The target is thioredoxin domain-containing protein 17.

Target sequence: MATFEEVSVLGFEEFDKAVKEHEGKTIFAYFSGSKDTEGKSWCPDCVEAEPVIREGLKHVTEDCVFIYCQVGDKPYWKDPNNDFRQKLKITAVPTLLKYGTPQKLVESECCQSSLVEMIFSED

Starting minibinder sequence: LIMMMSRRIATLKRQIATTREEIRIVGPGNAYELNYKLVRLRWKLAGVQEQLVREIMRETGKSGAEAEAEVAAQ

All structures and binding outcomes here are computed predictions, and none comes from a measurement.

## Mutant 1: Arg42Lys

Arg42, on the binder's second helix, forms a salt bridge with target Glu109. With the starting design as the baseline, Arg42Lys raises predicted affinity. Lys42 keeps the same bridge, so the contacts alone do not explain the gain. This mutant becomes the reference, the best design so far, on which further mutations are made and judged.

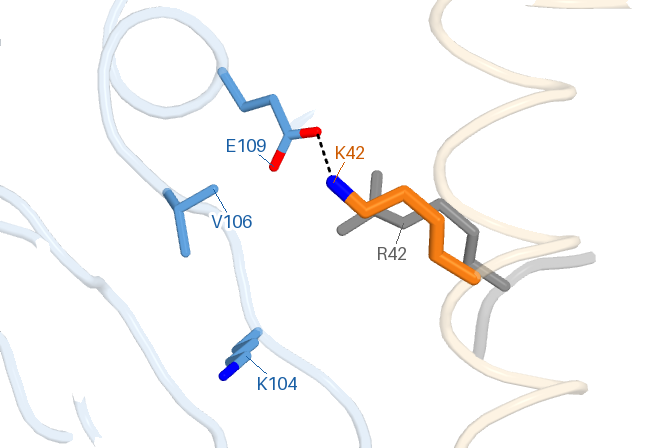
Arg42Lys with target Lys104, Val106 and Glu109; the old side chain is gray, the new one orange and the target's residues blue. In every panel, a dashed line is a polar contact in that particular model; the discussion ignores those that don't recur across predictions.

## Mutant 2: Gly47Arg

Binder Gly47, farther along helix 2, only grazes target Pro102. With Gly47Arg applied, binding is expected to be maintained. Arg47 and its binder neighbor Ala46 both rest against Pro102, but extra contact with this loop seems to add little. The reference keeps Gly47.

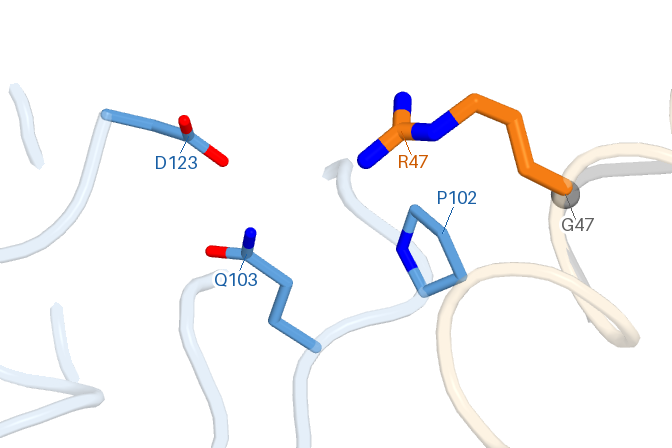
Gly47Arg with target Pro102, Gln103 and Asp123.

## Mutant 3: Lys42Tyr

Binder Lys42 pairs with the negative charge of target Glu109. As modelled, Lys42Tyr is a large loss for binding. The mutant cannot be placed reliably on the target, plausibly because a bulky, neutral ring cannot replace the salt bridge. Lys42 stays.

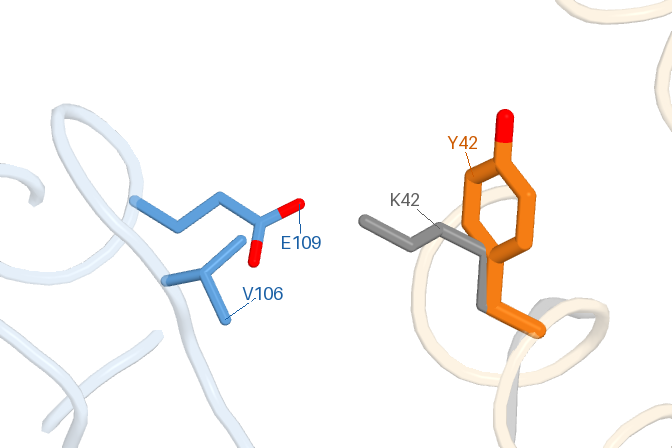
Lys42Tyr with target Val106 and Glu109.

## Mutant 4: Lys42Val

A short, branched side chain replaces the lysine that reaches target Glu109. Lys42Val is predicted to be detrimental to binding. Val42 makes no lasting contact, while binder Tyr36 loses target Leu115 and binder Val39 loses target Leu105. The salt bridge may help seat the surrounding helix, and the reference retains it.

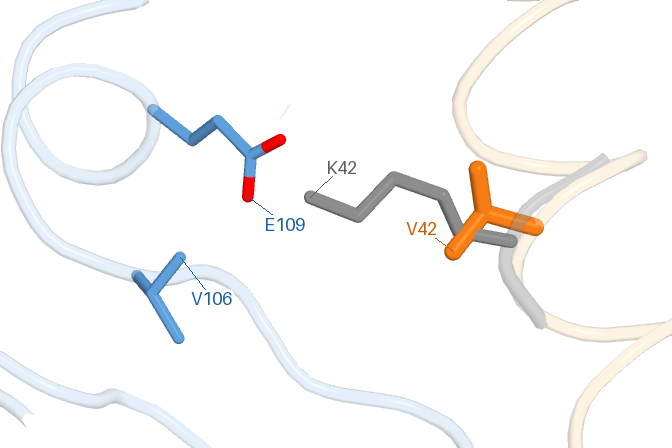
Lys42Val with target Val106 and Glu109.

## Mutant 5: Asn35Tyr

In the reference, Asn35 on helix 2 hydrogen-bonds to Gln112 in a target loop. With Asn35Tyr present, the binder's hold is expected to loosen sharply. Tyr35 finds no stable partner, so either the lost bond or the ring's bulk could be responsible. Asn35 stays.

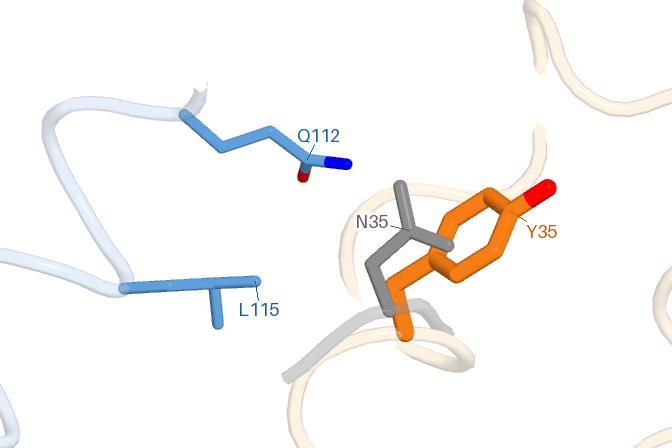
Asn35Tyr with target Gln112 and Leu115.

## Mutant 6: Val39Lys

Binder Val39, on helix 2, nestles among target Leu105, Glu109, Leu115 and Met118. Given Val39Lys, predicted binding drops steeply. No dependable bound arrangement emerges, probably because a long, charged side chain is forced into a mostly hydrophobic site. The mutation is dropped.

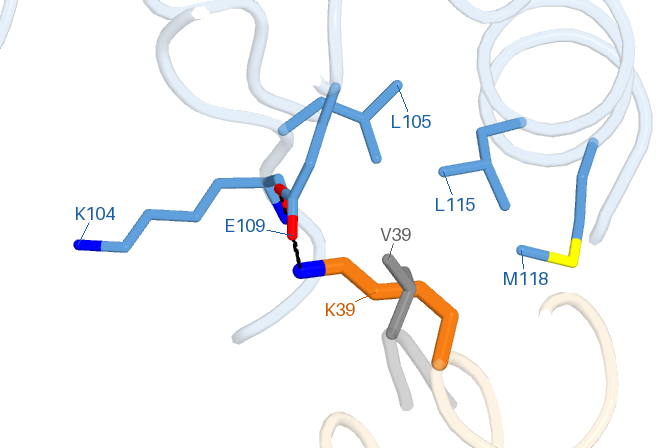
Val39Lys with target Lys104, Leu105, Glu109, Leu115 and Met118.

## Mutant 7: Asn35Ala

Alanine removes the amide through which binder Asn35 bonds to target Gln112. Against the reference, Asn35Ala keeps predicted affinity near baseline. Ala35 just brushes target Gln112 and Leu115. The hydrogen bond thus looks dispensable, which points to bulk as tyrosine's problem here. The reference is unchanged.

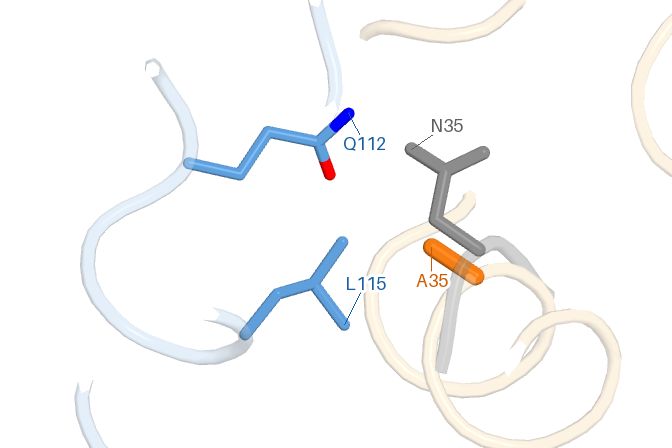
Asn35Ala with target Gln112 and Leu115.

## Mutant 8: Tyr36Lys

Binder Tyr36, on helix 2, lies against Leu115 and Met118 of a target helix. With Tyr36Lys applied, modelled binding is enhanced. Lys36 touches the same residues, presumably through its hydrocarbon stem, which may fit more easily than a rigid ring. This mutant becomes the reference, carrying Tyr36Lys/Arg42Lys.

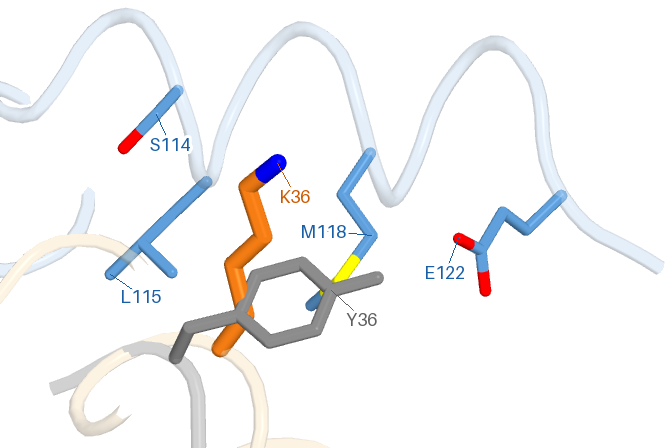
Tyr36Lys with target Ser114, Leu115, Met118 and Glu122.

## Mutant 9: Lys42Leu

Leucine takes the place of binder Lys42, the partner of target Glu109. By prediction, Lys42Leu is a loss for binding. Like valine, leucine has no persistent contact with the target, suggesting that this position needs positive charge more than nonpolar surface. Lys42 stays.

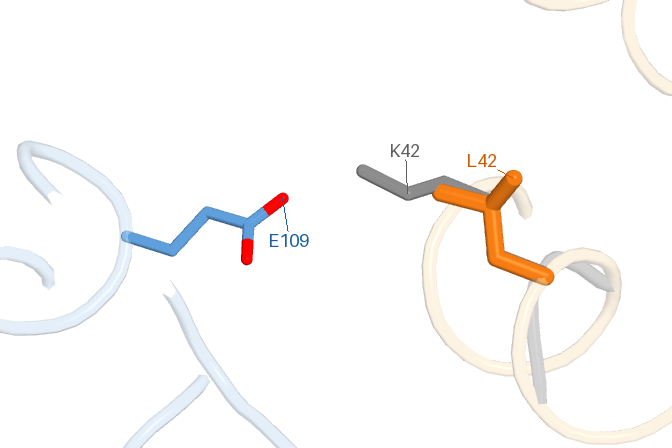
Lys42Leu with target Glu109.

## Mutant 10: Trp43Leu

Binder Trp43, on helix 2, covers target Gln103, Met118 and Ile119 and hydrogen-bonds to the backbone of target Lys104. Trp43Leu is predicted to be highly detrimental to binding. The binder's placement becomes uncertain, likely because leucine offers neither the broad ring nor its hydrogen-bond donor. Trp43 is retained.

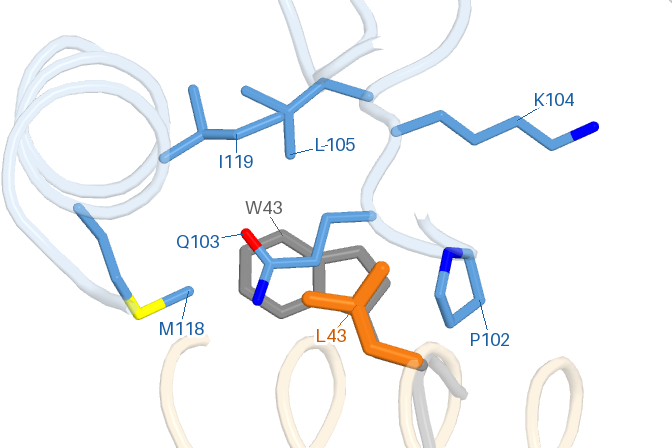
Trp43Leu, laid onto the reference's pose, with target Pro102, Gln103, Lys104, Leu105, Met118 and Ile119.

## Mutant 11: Lys36Asn

Binder Lys36 runs along target Leu115 and Met118. With Lys36Asn present, the binder's hold is predicted to loosen. Asn36 keeps Met118 and gains a hydrogen bond to target Ser114, but it leaves Leu115, and binder Val39 loses target Leu105. The new bond apparently does not make up for the lost packing. Lys36 stays.

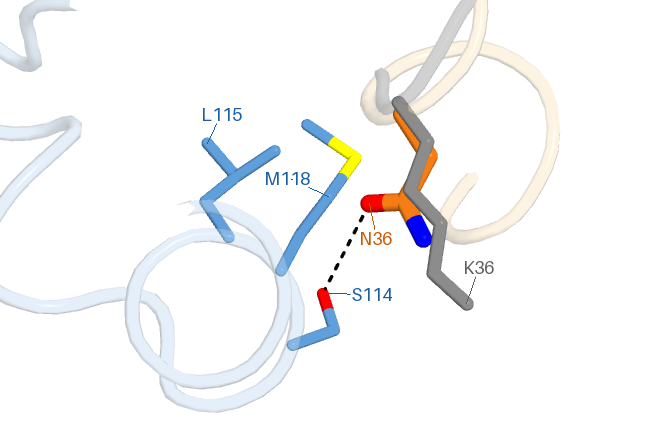
Lys36Asn with target Ser114, Leu115 and Met118.

## Mutant 12: Lys36Trp

Tryptophan replaces the binder lysine lying on target Leu115 and Met118. Given Lys36Trp, computed binding drops greatly. Trp36 touches the same residues, so the contacts do not account for the result. Together with tyrosine's showing, it suggests that large rings fit poorly here. The mutation is not kept.

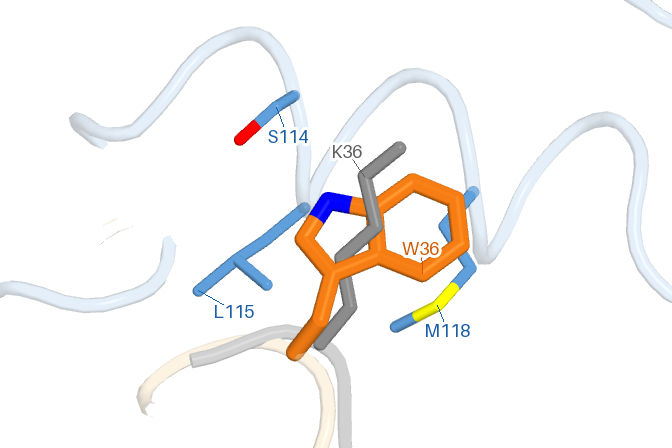
Lys36Trp with target Ser114, Leu115 and Met118.

## Mutant 13: Glu68Gly

Glu68, on the binder's third helix, has no consistent contact with the target. Relative to the reference, Glu68Gly leaves predicted affinity about the same. Gly68 is equally unengaged, as would fit a position outside the binding face. The reference keeps Glu68.

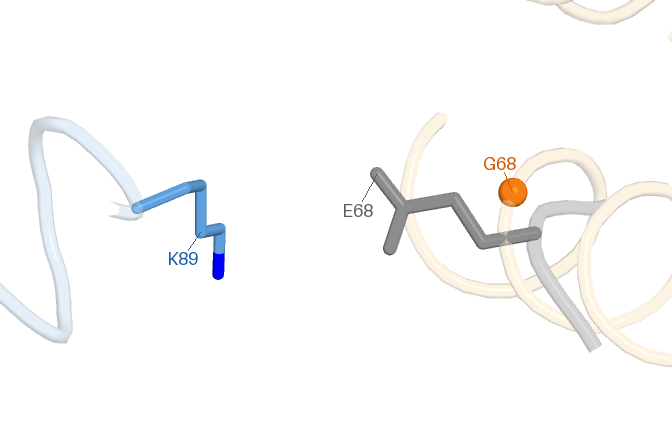
Glu68Gly with target Lys89.

## Mutant 14: Ala46Leu

Binder Ala46, on helix 2, lightly touches target Pro102. With Ala46Leu applied, predicted binding is maintained. Leu46 sits more fully against the proline, but as with Gly47Arg, covering this loop appears to bring little. Ala46 stays.

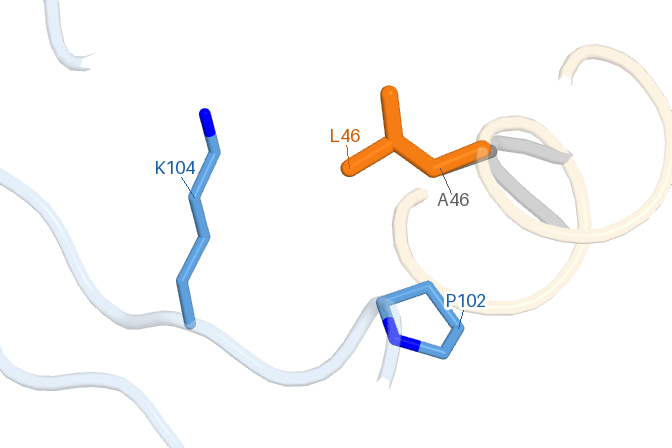
Ala46Leu with target Pro102 and Lys104.

## Mutant 15: Arg40His

Binder Arg40, on helix 2, leans on target Met118 and forms a salt bridge with target Glu122. As modelled, Arg40His is a loss for binding. His40 still meets Met118 but makes only a hydrogen bond to Glu122. Shorter and mostly uncharged, histidine is probably a poorer partner for the carboxylate. Arg40 is retained.

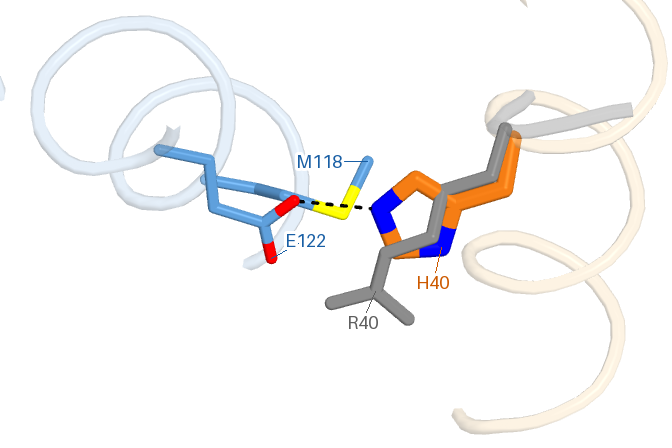
Arg40His with target Met118 and Glu122.

## Mutant 16: Gly47Ala

This mutation adds a methyl group to binder Gly47, which skims target Pro102. Gly47Ala is predicted to be neutral for binding. Ala47 hardly reaches the proline either, and alanine's greater helix propensity brings no evident benefit. The reference is unchanged.

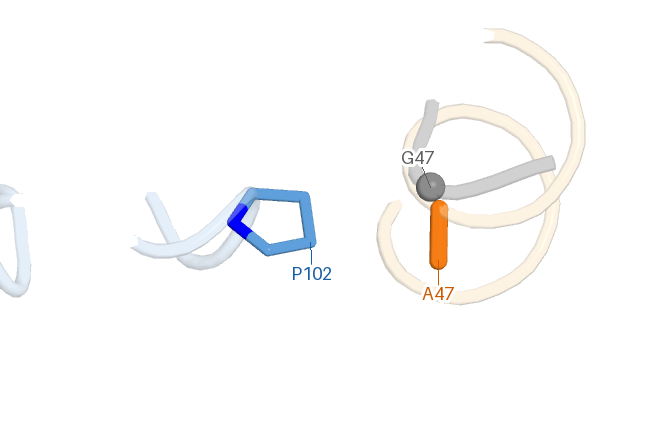
Gly47Ala with target Pro102.

## Mutant 17: Tyr32Thr

Binder Tyr32, early in helix 2, touches target Ser114 in the starting design but has no stable contact in the reference. With Tyr32Thr present, the binder's hold is expected to tighten. Thr32 only grazes Ser114, while binder Lys36 now rests against that serine. Removing the ring may let this end of the helix settle closer. This mutant becomes the reference.

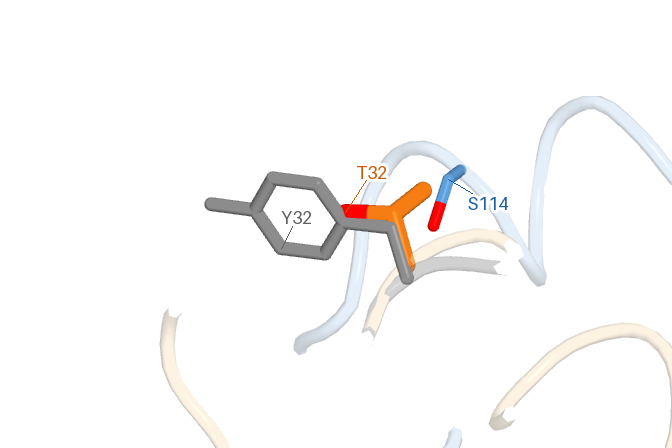
Tyr32Thr with target Ser114.

## Mutant 18: Trp43Leu

In the reference carrying Thr32, binder Trp43 still spans target Gln103, Met118 and Ile119 and bonds to the backbone of target Lys104. Given Trp43Leu, predicted binding drops sharply. Again no reliable bound position is found, so the gain at position 32 does not seem to lessen the need for tryptophan. Trp43 stays.

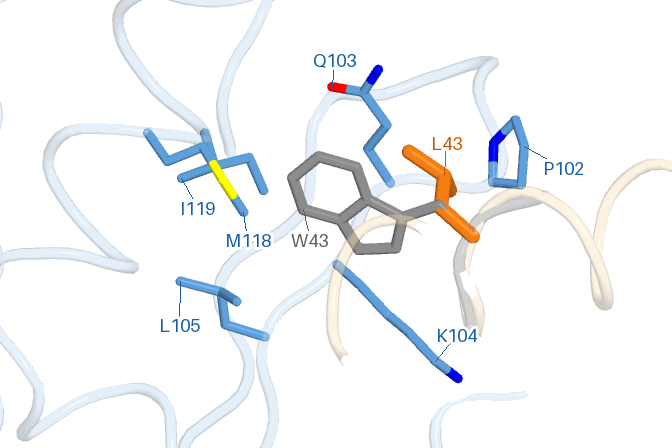
Trp43Leu, laid onto the pose of the Thr32 reference, with target Pro102, Gln103, Lys104, Leu105, Met118 and Ile119.

## The resulting design

The best design overall is mutant 17, which carries Tyr32Thr/Tyr36Lys/Arg42Lys. It is predicted to bind far better than the starting design, and its interface is modelled with confidence.

Final sequence: LIMMMSRRIATLKRQIATTREEIRIVGPGNATELNKKLVRLKWKLAGVQEQLVREIMRETGKSGAEAEAEVAAQ

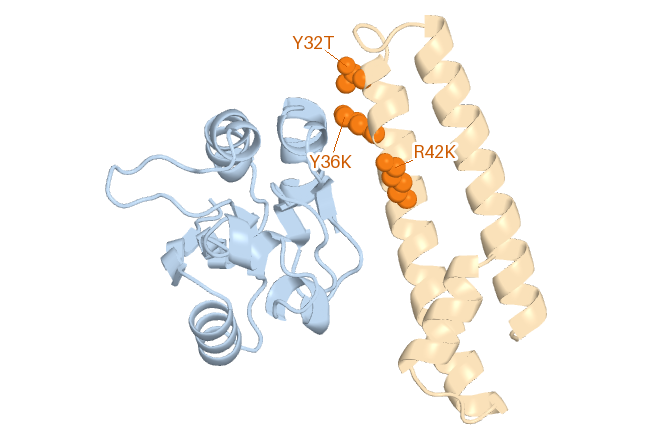
The whole final complex, with the target in pale blue, the binder in pale orange and the side chains that differ from the start as orange spheres.

## What the target wants from a binder

The predictions favor a helix that presents a hydrophobic center flanked by positive charges. Binder Val39 supplies a compact nonpolar side chain for target Leu105, Leu115 and Met118. Binder Trp43 supplies a broad ring for target Gln103, Met118 and Ile119, plus a hydrogen bond to the target's Lys104 backbone. On either side, binder Arg40 pairs with target Glu122, and binder position 42 pairs with target Glu109, with lysine preferred over arginine.

Toward the start of that helix, the predictions favor slimmer side chains: a long, flexible lysine at 36, asparagine or alanine at 35, and threonine over tyrosine at 32. The substitutions tried at binder positions 46, 47 and 68 make little predicted difference.

The changes to avoid in the binder, by these predictions, are lysine at 39, leucine in place of Trp43, large rings at 35 or 36, a short polar asparagine at 36, and loss of the positive charge at 40 or 42.